# Side-chain replacements in a minibinder for a DUF952 protein

The binder covers a surface of the target, a DUF952 domain-containing protein, made of a hydrophobic helix face, nearby strand residues and loops rich in aspartate and glycine.

Target sequence: MAMIYHLASGPEWEAATAARAYRMSTRGKSLDDGATFIHAARPEQVGLVANFVYADVTEPLCLLTIDTERLVSAVCDEDLDGSGMAFPHIYGPLNPDAVVAVTPYERGADGRWPDVVPQAVS

The 65-residue minibinder meets this surface mainly through helix 3, with help from helix 1.

Starting sequence: GKTLYQRFMDAVEENADDESVTAKSLAEAVSRRNGVTDKKNYMLTRHYARRELQRVRKLRRRARQ

Co-folded model of the target and the binder:
Amino acid sequence: MAMIYHLASGPEWEAATAARAYRMSTRGKSLDDGATFIHAARPEQVGLVANFVYADVTEPLCLLTIDTERLVSAVCDEDLDGSGMAFPHIYGPLNPDAVVAVTPYERGADGRWPDVVPQAVS
Amino acid sequence: GKTLYQRFMDAVEENADDESVTAKSLAEAVSRRNGVTDKKNYMLTRHYARRELQRVRKLRRRARQ
């Protein structure tokens, strides 16, 4: 997979840039606090994750666009619980220079977190 | 009012010490209690139940040692 996505807070991303390592998974749960991997998503999965995990969050998030070819840590596309839905998992810290875009991620006018439209990558 | 995710996290915290609870059984119980009939929400509940049970159990073991 070429591009995958992660939802971060602005402060989490800024701290990771300074530390040269992003270690946060979902909703402030980190690799240092029992998380085994950083949870990422394909573009069609971003809204699904956001509307489930961040349903109560009112402030904007940062959408990290990640180039898997630049990642230092291993990436596995996994359905570990047999649910029928696989997600990209980053097994280790996310090196910030693998993040090729950081964009504001905001609820739409309908109050829902939108999906990401897949972009052609050359 | 609590969201489905918040109620799910409550259930993880309440059941983490019960080693007989699985990701599947927890997801089924939370879905039933909260009237979740949507397949995608159930699949997400299953996915996050595995992650969060493992994480909370790991942290509780570390805290006891």
């Amino acid at each position: 997979m070429a591009m995958i996505y992660h939802l971060a807070s602005g402060p989490e991303w800024e701290a990771a840039t300074a530390a040269r390592a992003y270690r946060m998974s979902t909703r402030g749960k980190s690799l240092d606090d029992g998380a085994t991997f950083i949870h990422a998503a394909r573009p069609e999965q971003v809204g699904l994750v956001a509307n489930f995990v961040y349903a109560d969050v009112t402030e904007p998030l940062c959408l990290l666009t990640i180039d898997t070819e630049r990642l230092v840590s291993a990436v596995c596309d996994e359905d570990l619980d047999g649910s029928g839905m696989a997600f990209p998992h980053i097994y280790g810290p996310l090196n910030p220079d693998a993040v090729v875009a950081v964009t504001p991620y905001e609820r739409g006018a309908d109050g829902r977190w939108p999906d990401v439209v897949p972009q052609a990558v050359s | 009012g609590k969201t489905l995710y918040q109620r799910f996290m409550d259930a993880v915290e309440e059941n983490a010490d019960d080693e007989s609870v699985t990701a599947k059984s927890l997801a089924e119980a939370v879905s039933r209690r909260n009237g979740v009939t949507d397949k995608k929400n159930y699949m997400l509940t299953r996915h996050y139940a595995r992650r969060e049970l493992q994480r909370v159990r790991k942290l509780r073991r570390r805290a006891r040692q």

All structures and binding changes here come from computer prediction, with nothing measured in the lab. Each variant is made from the current lead, the best design so far, and compared with it. Replacements carry forward only when a variant takes the lead. Target residues are labelled as such; all others are the binder's.

## 1. T45→I

Should I expect T45→I to leave binding intact, or change it?

Result: Expect a large change for the better. In helix 3, threonine only grazes target F52, whereas isoleucine packs against it, and F8 also gains contact with that ring. A larger, nonpolar side chain probably suits this aromatic surface. This variant becomes the current lead.

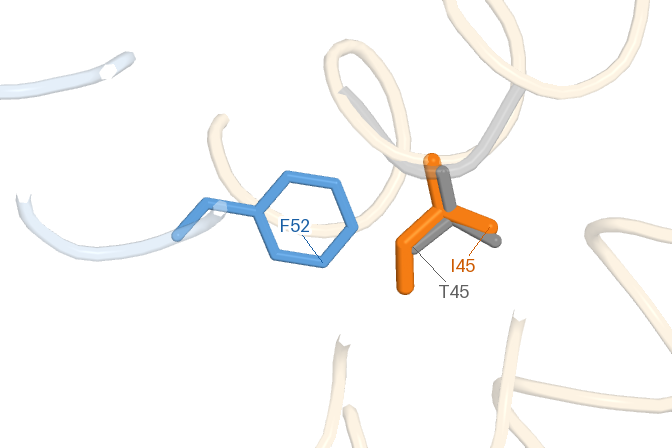
T45→I beside target F52, with the old side chain gray, the new one orange and the target blue. Each close-up shows one of several predicted models, with close polar atoms joined by dashes; some don't hold up in repeat predictions, and the text doesn't count them.

## 2. L4→A and R55→A

Should I expect L4→A with R55→A to boost binding?

Result: No, expect a decline. In helix 1, alanine keeps little of L4's contact with target F52. In helix 3, it gives up R55's packing against target K29, G34 and A35. Either loss could be responsible.

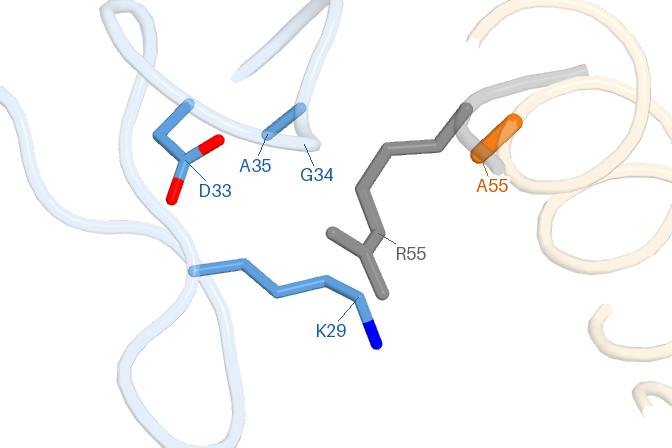
R55→A with target K29, D33, G34 and A35.

## 3. R46→S and L59→K

Is this binder improved by R46→S with L59→K?

Result: It appears not; predicted binding worsens sharply. Both sit in helix 3. Serine loses R46's salt bridge and backbone hydrogen bond to target D81. Lysine gains a salt bridge to target D33 but drops L59's contact with target G34. Their effects cannot be separated.

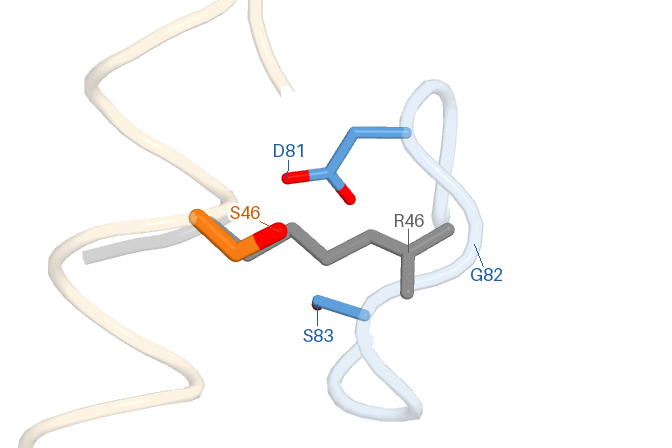
R46→S with target D81, G82 and S83.

## 4. Y5→W and R55→Q

True or false: Y5→W with R55→Q would cost some binding.

Result: True, a loss is predicted. In helix 1, tryptophan keeps Y5's packing but loses its hydrogen bond to target K29. Glutamine removes a positive charge near that lysine and bonds to the backbone of target G34, yet the pair still falls short.

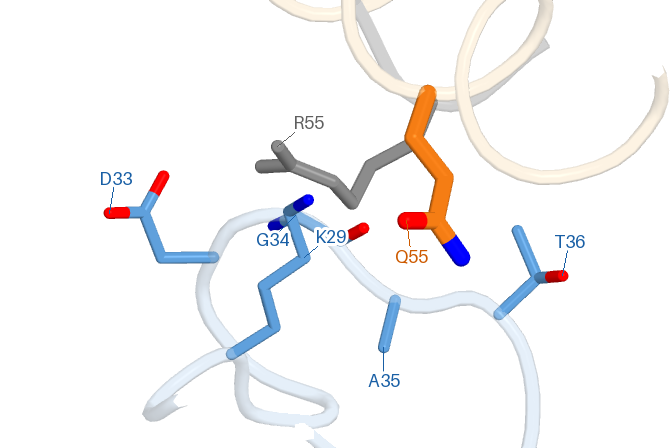
R55→Q with target K29 and D33 through T36.

## 5. R46→L and R62→K

Should I expect R46→L with R62→K to leave binding intact, or change it?

Result: Expect a change for the worse. Leucine still touches target S83 but cannot make arginine's polar bonds to target D81. That seems the likelier cause, since K62 loses only R62's faint contacts.

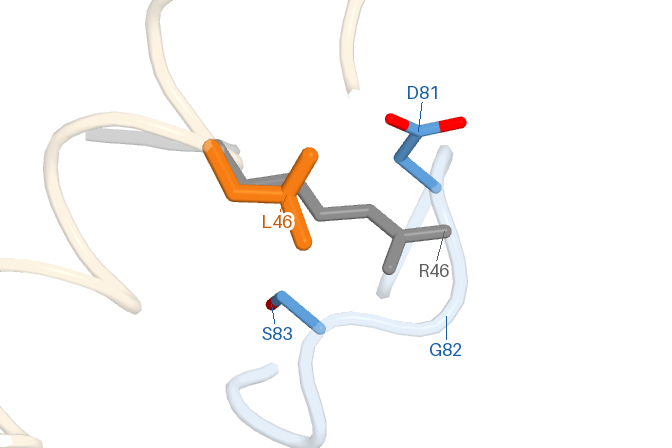
R46→L with target D81, G82 and S83.

## 6. R46→L and Y48→F

Should I expect R46→L with Y48→F to boost binding?

Result: No, expect a decline. In helix 3, phenylalanine preserves Y48's contacts with target H39, F52 and V53. Suspicion again falls on position 46 losing its bonds to target D81, even though R50 gains a salt bridge there.

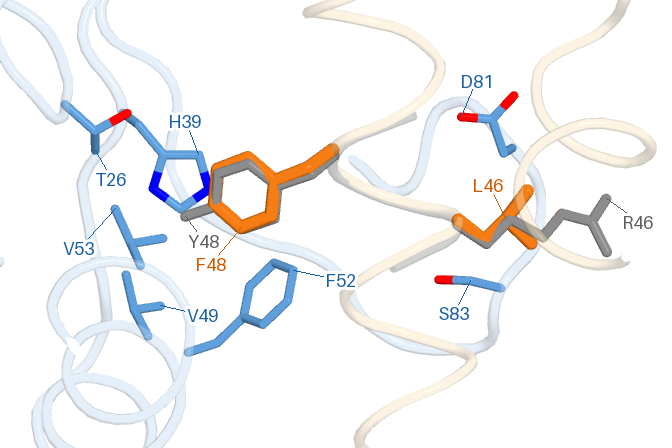
Y48→F and R46→L with target H39, F52, V53, D81 and S83.

## 7. K58→A

Is this binder improved by K58→A?

Result: It appears not; modelled binding worsens. Late in helix 3, lysine rests against target G34. Alanine makes no lasting contact, presumably being too short to reach the loop.

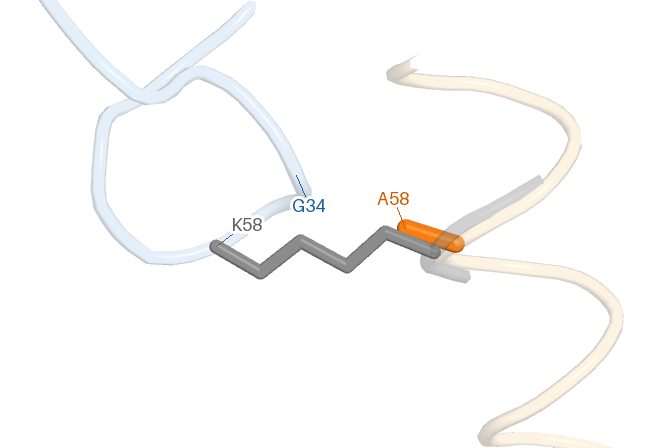
K58→A with target G34.

## 8. M9→R

True or false: M9→R would cost some binding.

Result: True, and the predicted loss is large. In helix 1, methionine brushes target K29. Arginine puts a like charge beside that lysine, which loses its hydrogen bond with Y5 and salt bridge with E52. Repulsion is the likely cause.

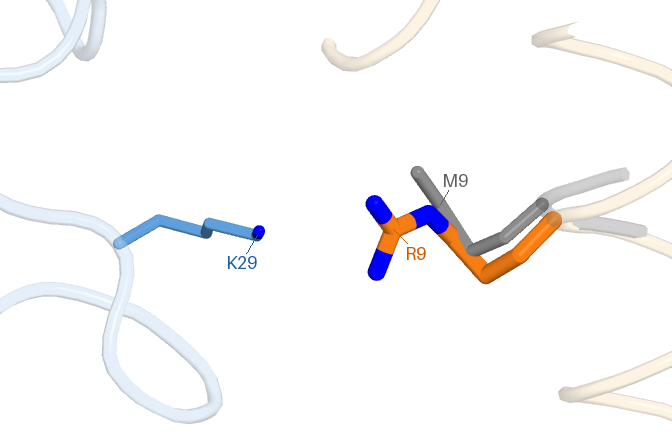
M9→R with target K29.

## 9. Y5→Q and R55→H

Should I expect Y5→Q with R55→H to leave binding intact, or change it?

Result: Expect it to become far worse. In the current lead, Y5 lies against target R27, F52 and V53, and R55 against target K29, G34 and A35. The variant cannot be placed reliably on the target, so its contacts offer no explanation.

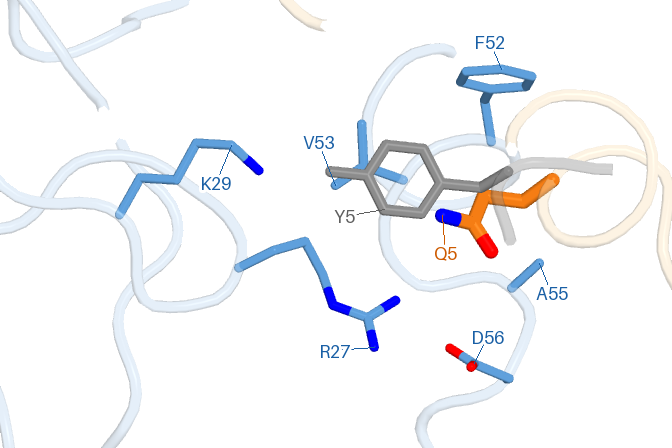
Y5→Q with target R27, K29, F52 and V53.

## 10. L59→R

Should I expect L59→R to boost binding?

Result: No, expect a steep decline. Leucine sits against target D33 and G34, while arginine finds no stable contact despite the nearby negative charge. This loop seems to favor compact packing at position 59 over a long, charged side chain.

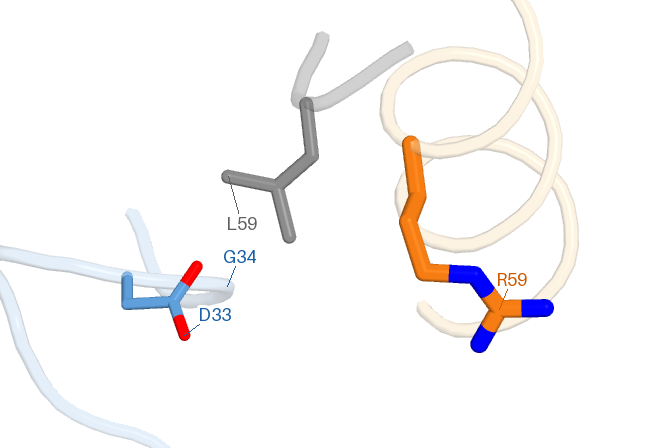
L59→R with target D33 and G34.

## 11. R51→A

Is this binder improved by R51→A?

Result: It appears so; predicted binding improves. Midway along helix 3, arginine hydrogen-bonds to target S25 and T26 and lies against target F37 and H39. Alanine merely skims target F37 and L80, so its own contacts do not explain the gain. Less bulk may let neighbors settle, as H47 now bonds to the backbone of target L80. This variant becomes the current lead.

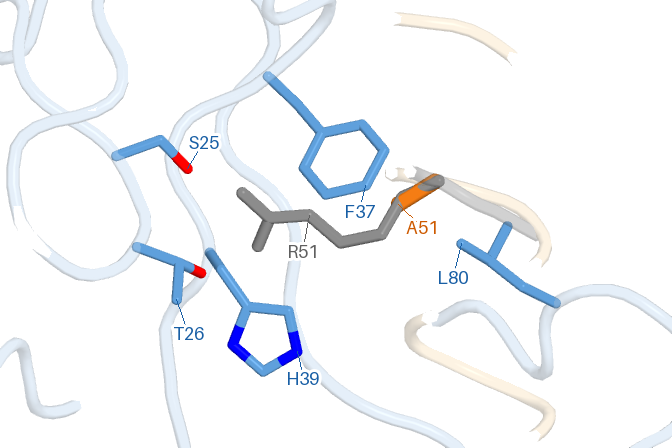
R51→A with target S25, T26, F37, H39 and L80.

## 12. K40→P and Y48→Q

True or false: K40→P with Y48→Q would cost some binding.

Result: False; computed binding holds about level. Early in helix 3, proline trades K40's contact with target M85 for target L48. Glutamine covers less surface than Y48 but still hydrogen-bonds to target H39 and touches target F52, which may suffice.

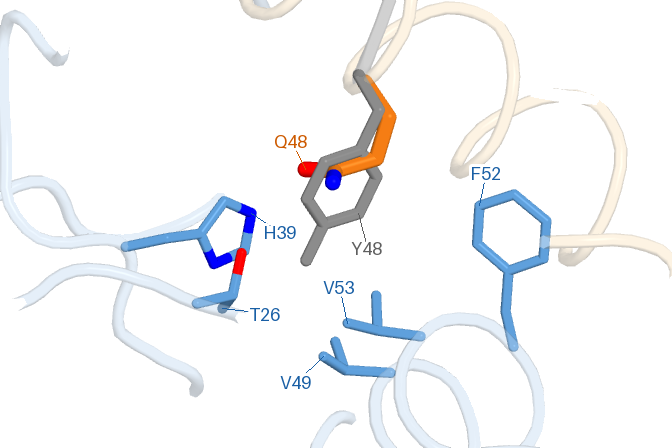
Y48→Q with target T26, H39, F52 and V53.

## 13. T3→Y and R50→V

Should I expect T3→Y with R50→V to leave binding intact, or change it?

Result: Expect it to stay essentially intact. In the opening loop, tyrosine meets target A55 and D56 as threonine does. In helix 3, valine retains R50's packing against target L80 and D81.

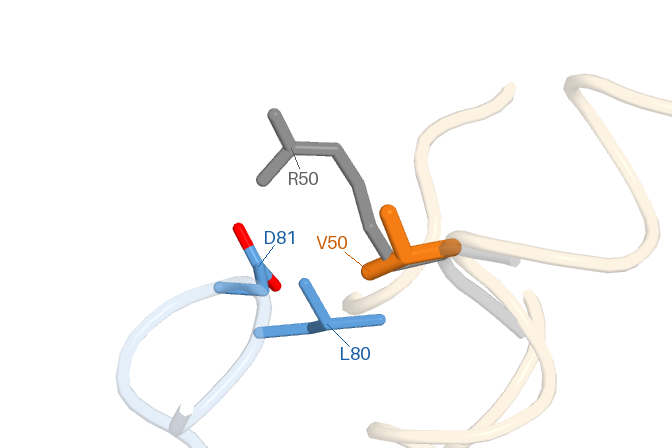
R50→V with target L80 and D81.

## 14. R62→L

Should I expect R62→L to boost binding?

Result: No, expect little change. Near the end of helix 3, arginine only grazes target D32 and D33, and leucine makes no persistent contact. The position appears peripheral.

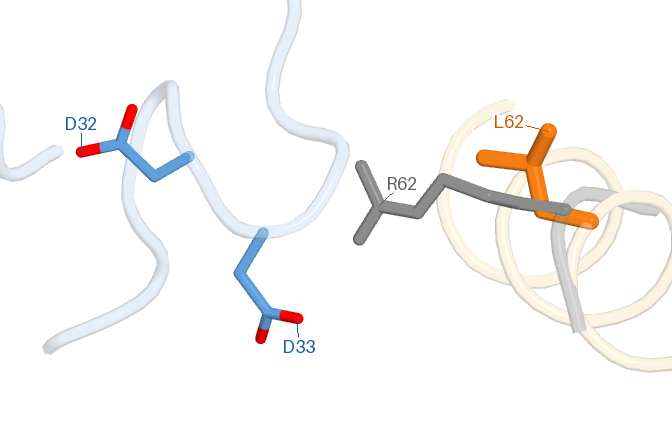
R62→L with target D32 and D33.

## 15. R46→Y

Is this binder improved by R46→Y?

Result: It appears not; predicted binding is about the same. Tyrosine loses the salt bridge but hydrogen-bonds to target D81 and packs against target L80 and D81. Serine and leucine lack such a bond, suggesting that it matters more here than charge.

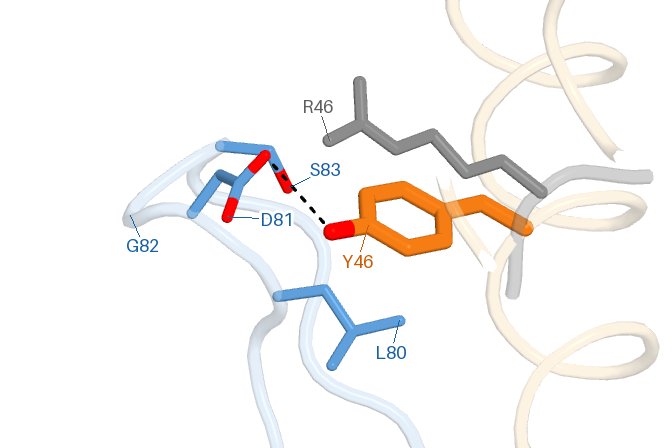
R46→Y with target L80 through S83.

## 16. L44→W

True or false: L44→W would cost some binding.

Result: True, a large loss is predicted. In helix 3, leucine nestles among target L48, F52 and F87. Tryptophan also reaches target V49 and M85, but F8, K40 and Y48 lose contacts. Its bulk probably disturbs the surrounding fit.

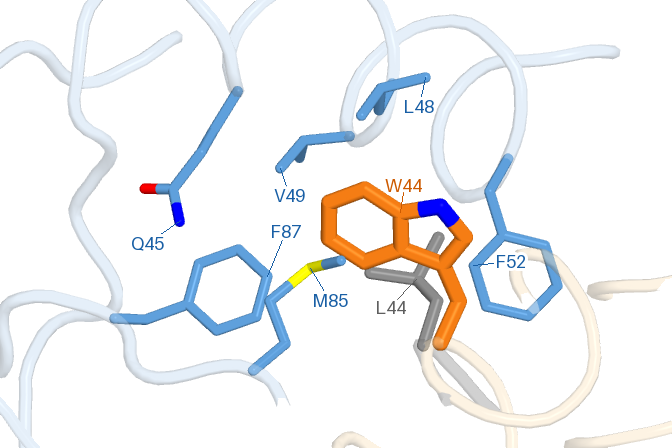
L44→W with target L48, V49, F52, M85 and F87.

## 17. M9→L and N41→L

Should I expect M9→L with N41→L to leave binding intact, or change it?

Result: Expect a change for the better. In helix 3, N41 hardly reaches target L48, whereas L41 packs against target F52. L9 touches target K29 less than methionine does. Added hydrophobic packing is a plausible cause, though neither replacement is tested alone. This variant becomes the current lead.

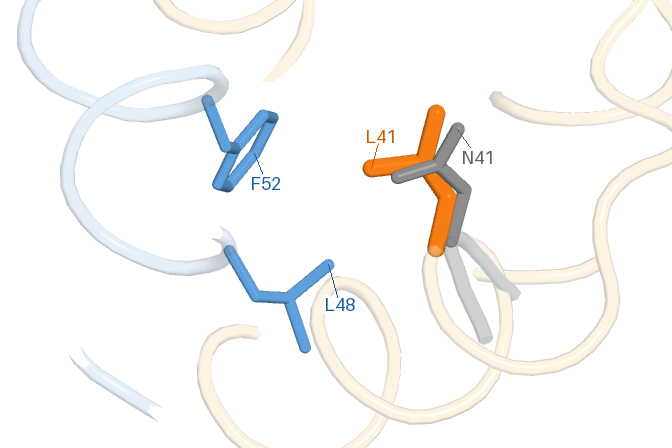
N41→L with target L48 and F52.

## 18. L41→F and A51→G

Should I expect L41→F with A51→G to boost binding?

Result: No, expect a decline. Phenylalanine meets target L48 instead of target F52. Glycine loses alanine's light contact with target F37 and L80 and may loosen helix 3. Either could contribute.

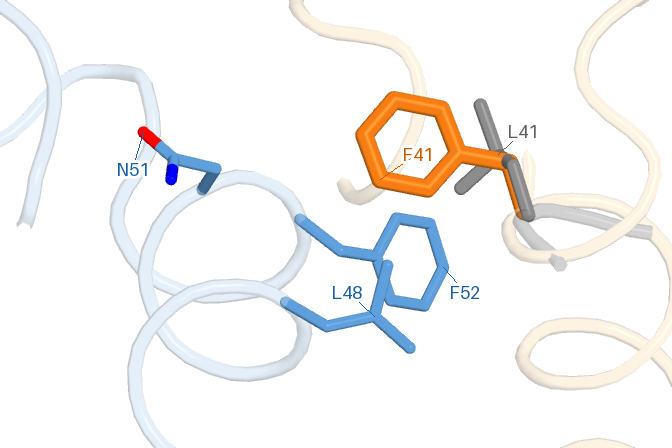
L41→F with target L48, N51 and F52.

## 19. Q54→E

Is this binder improved by Q54→E?

Result: It appears not; modelled binding hardly changes. At this helix 3 position, both side chains only brush target T36, so the added charge seems to have little to act on.

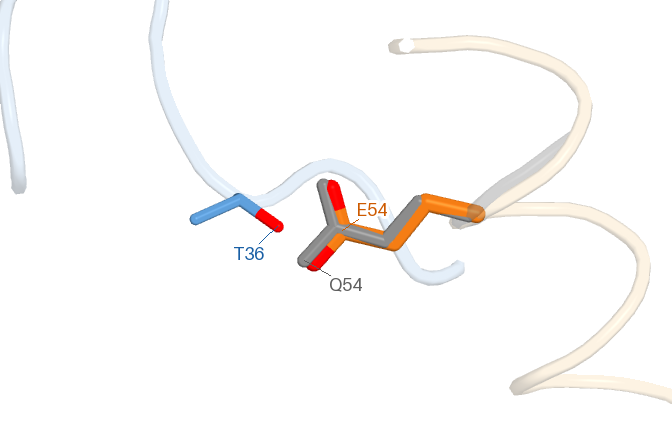
Q54→E with target T36.

## What this target wants from a binder

The best design is variant 17, carrying M9→L, N41→L, T45→I and R51→A. Its predicted binding is far better than the starting design's.

Final sequence: GKTLYQRFLDAVEENADDESVTAKSLAEAVSRRNGVTDKKLYMLIRHYARAELQRVRKLRRRARQ

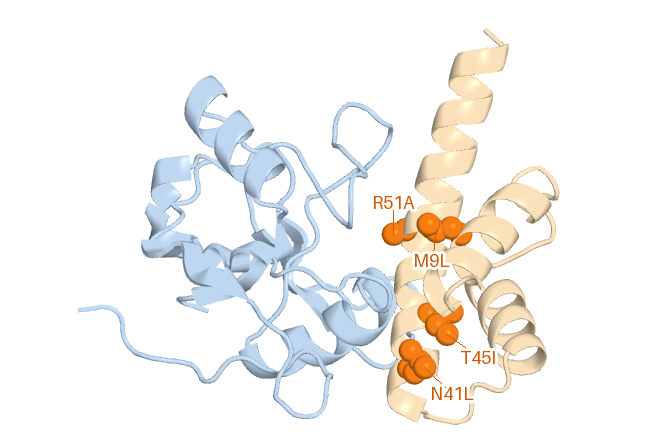
The final complex, with the target pale blue, the binder pale orange and side chains that differ from the start as orange spheres.

The predictions favor a hydrophobic cluster around target F52, formed by L4, Y5, F8, L41, L44, I45 and Y48, with medium-sized aliphatic side chains at 41, 44 and 45. Beside it, M43, H47 and R50 cover the target loop around D81, where position 46 fares best with a long hydrogen-bonding side chain, arginine or tyrosine.

At the target loop around G34, the predictions favor keeping K58, L59 and probably R55. Alanine is preferred to arginine at 51, while positions 3, 40, 50, 54 and 62 tolerate replacement. The predictions argue against a positive charge at 9 beside target K29, tryptophan's bulk at 44, shortening 58 to alanine, and arginine at 59.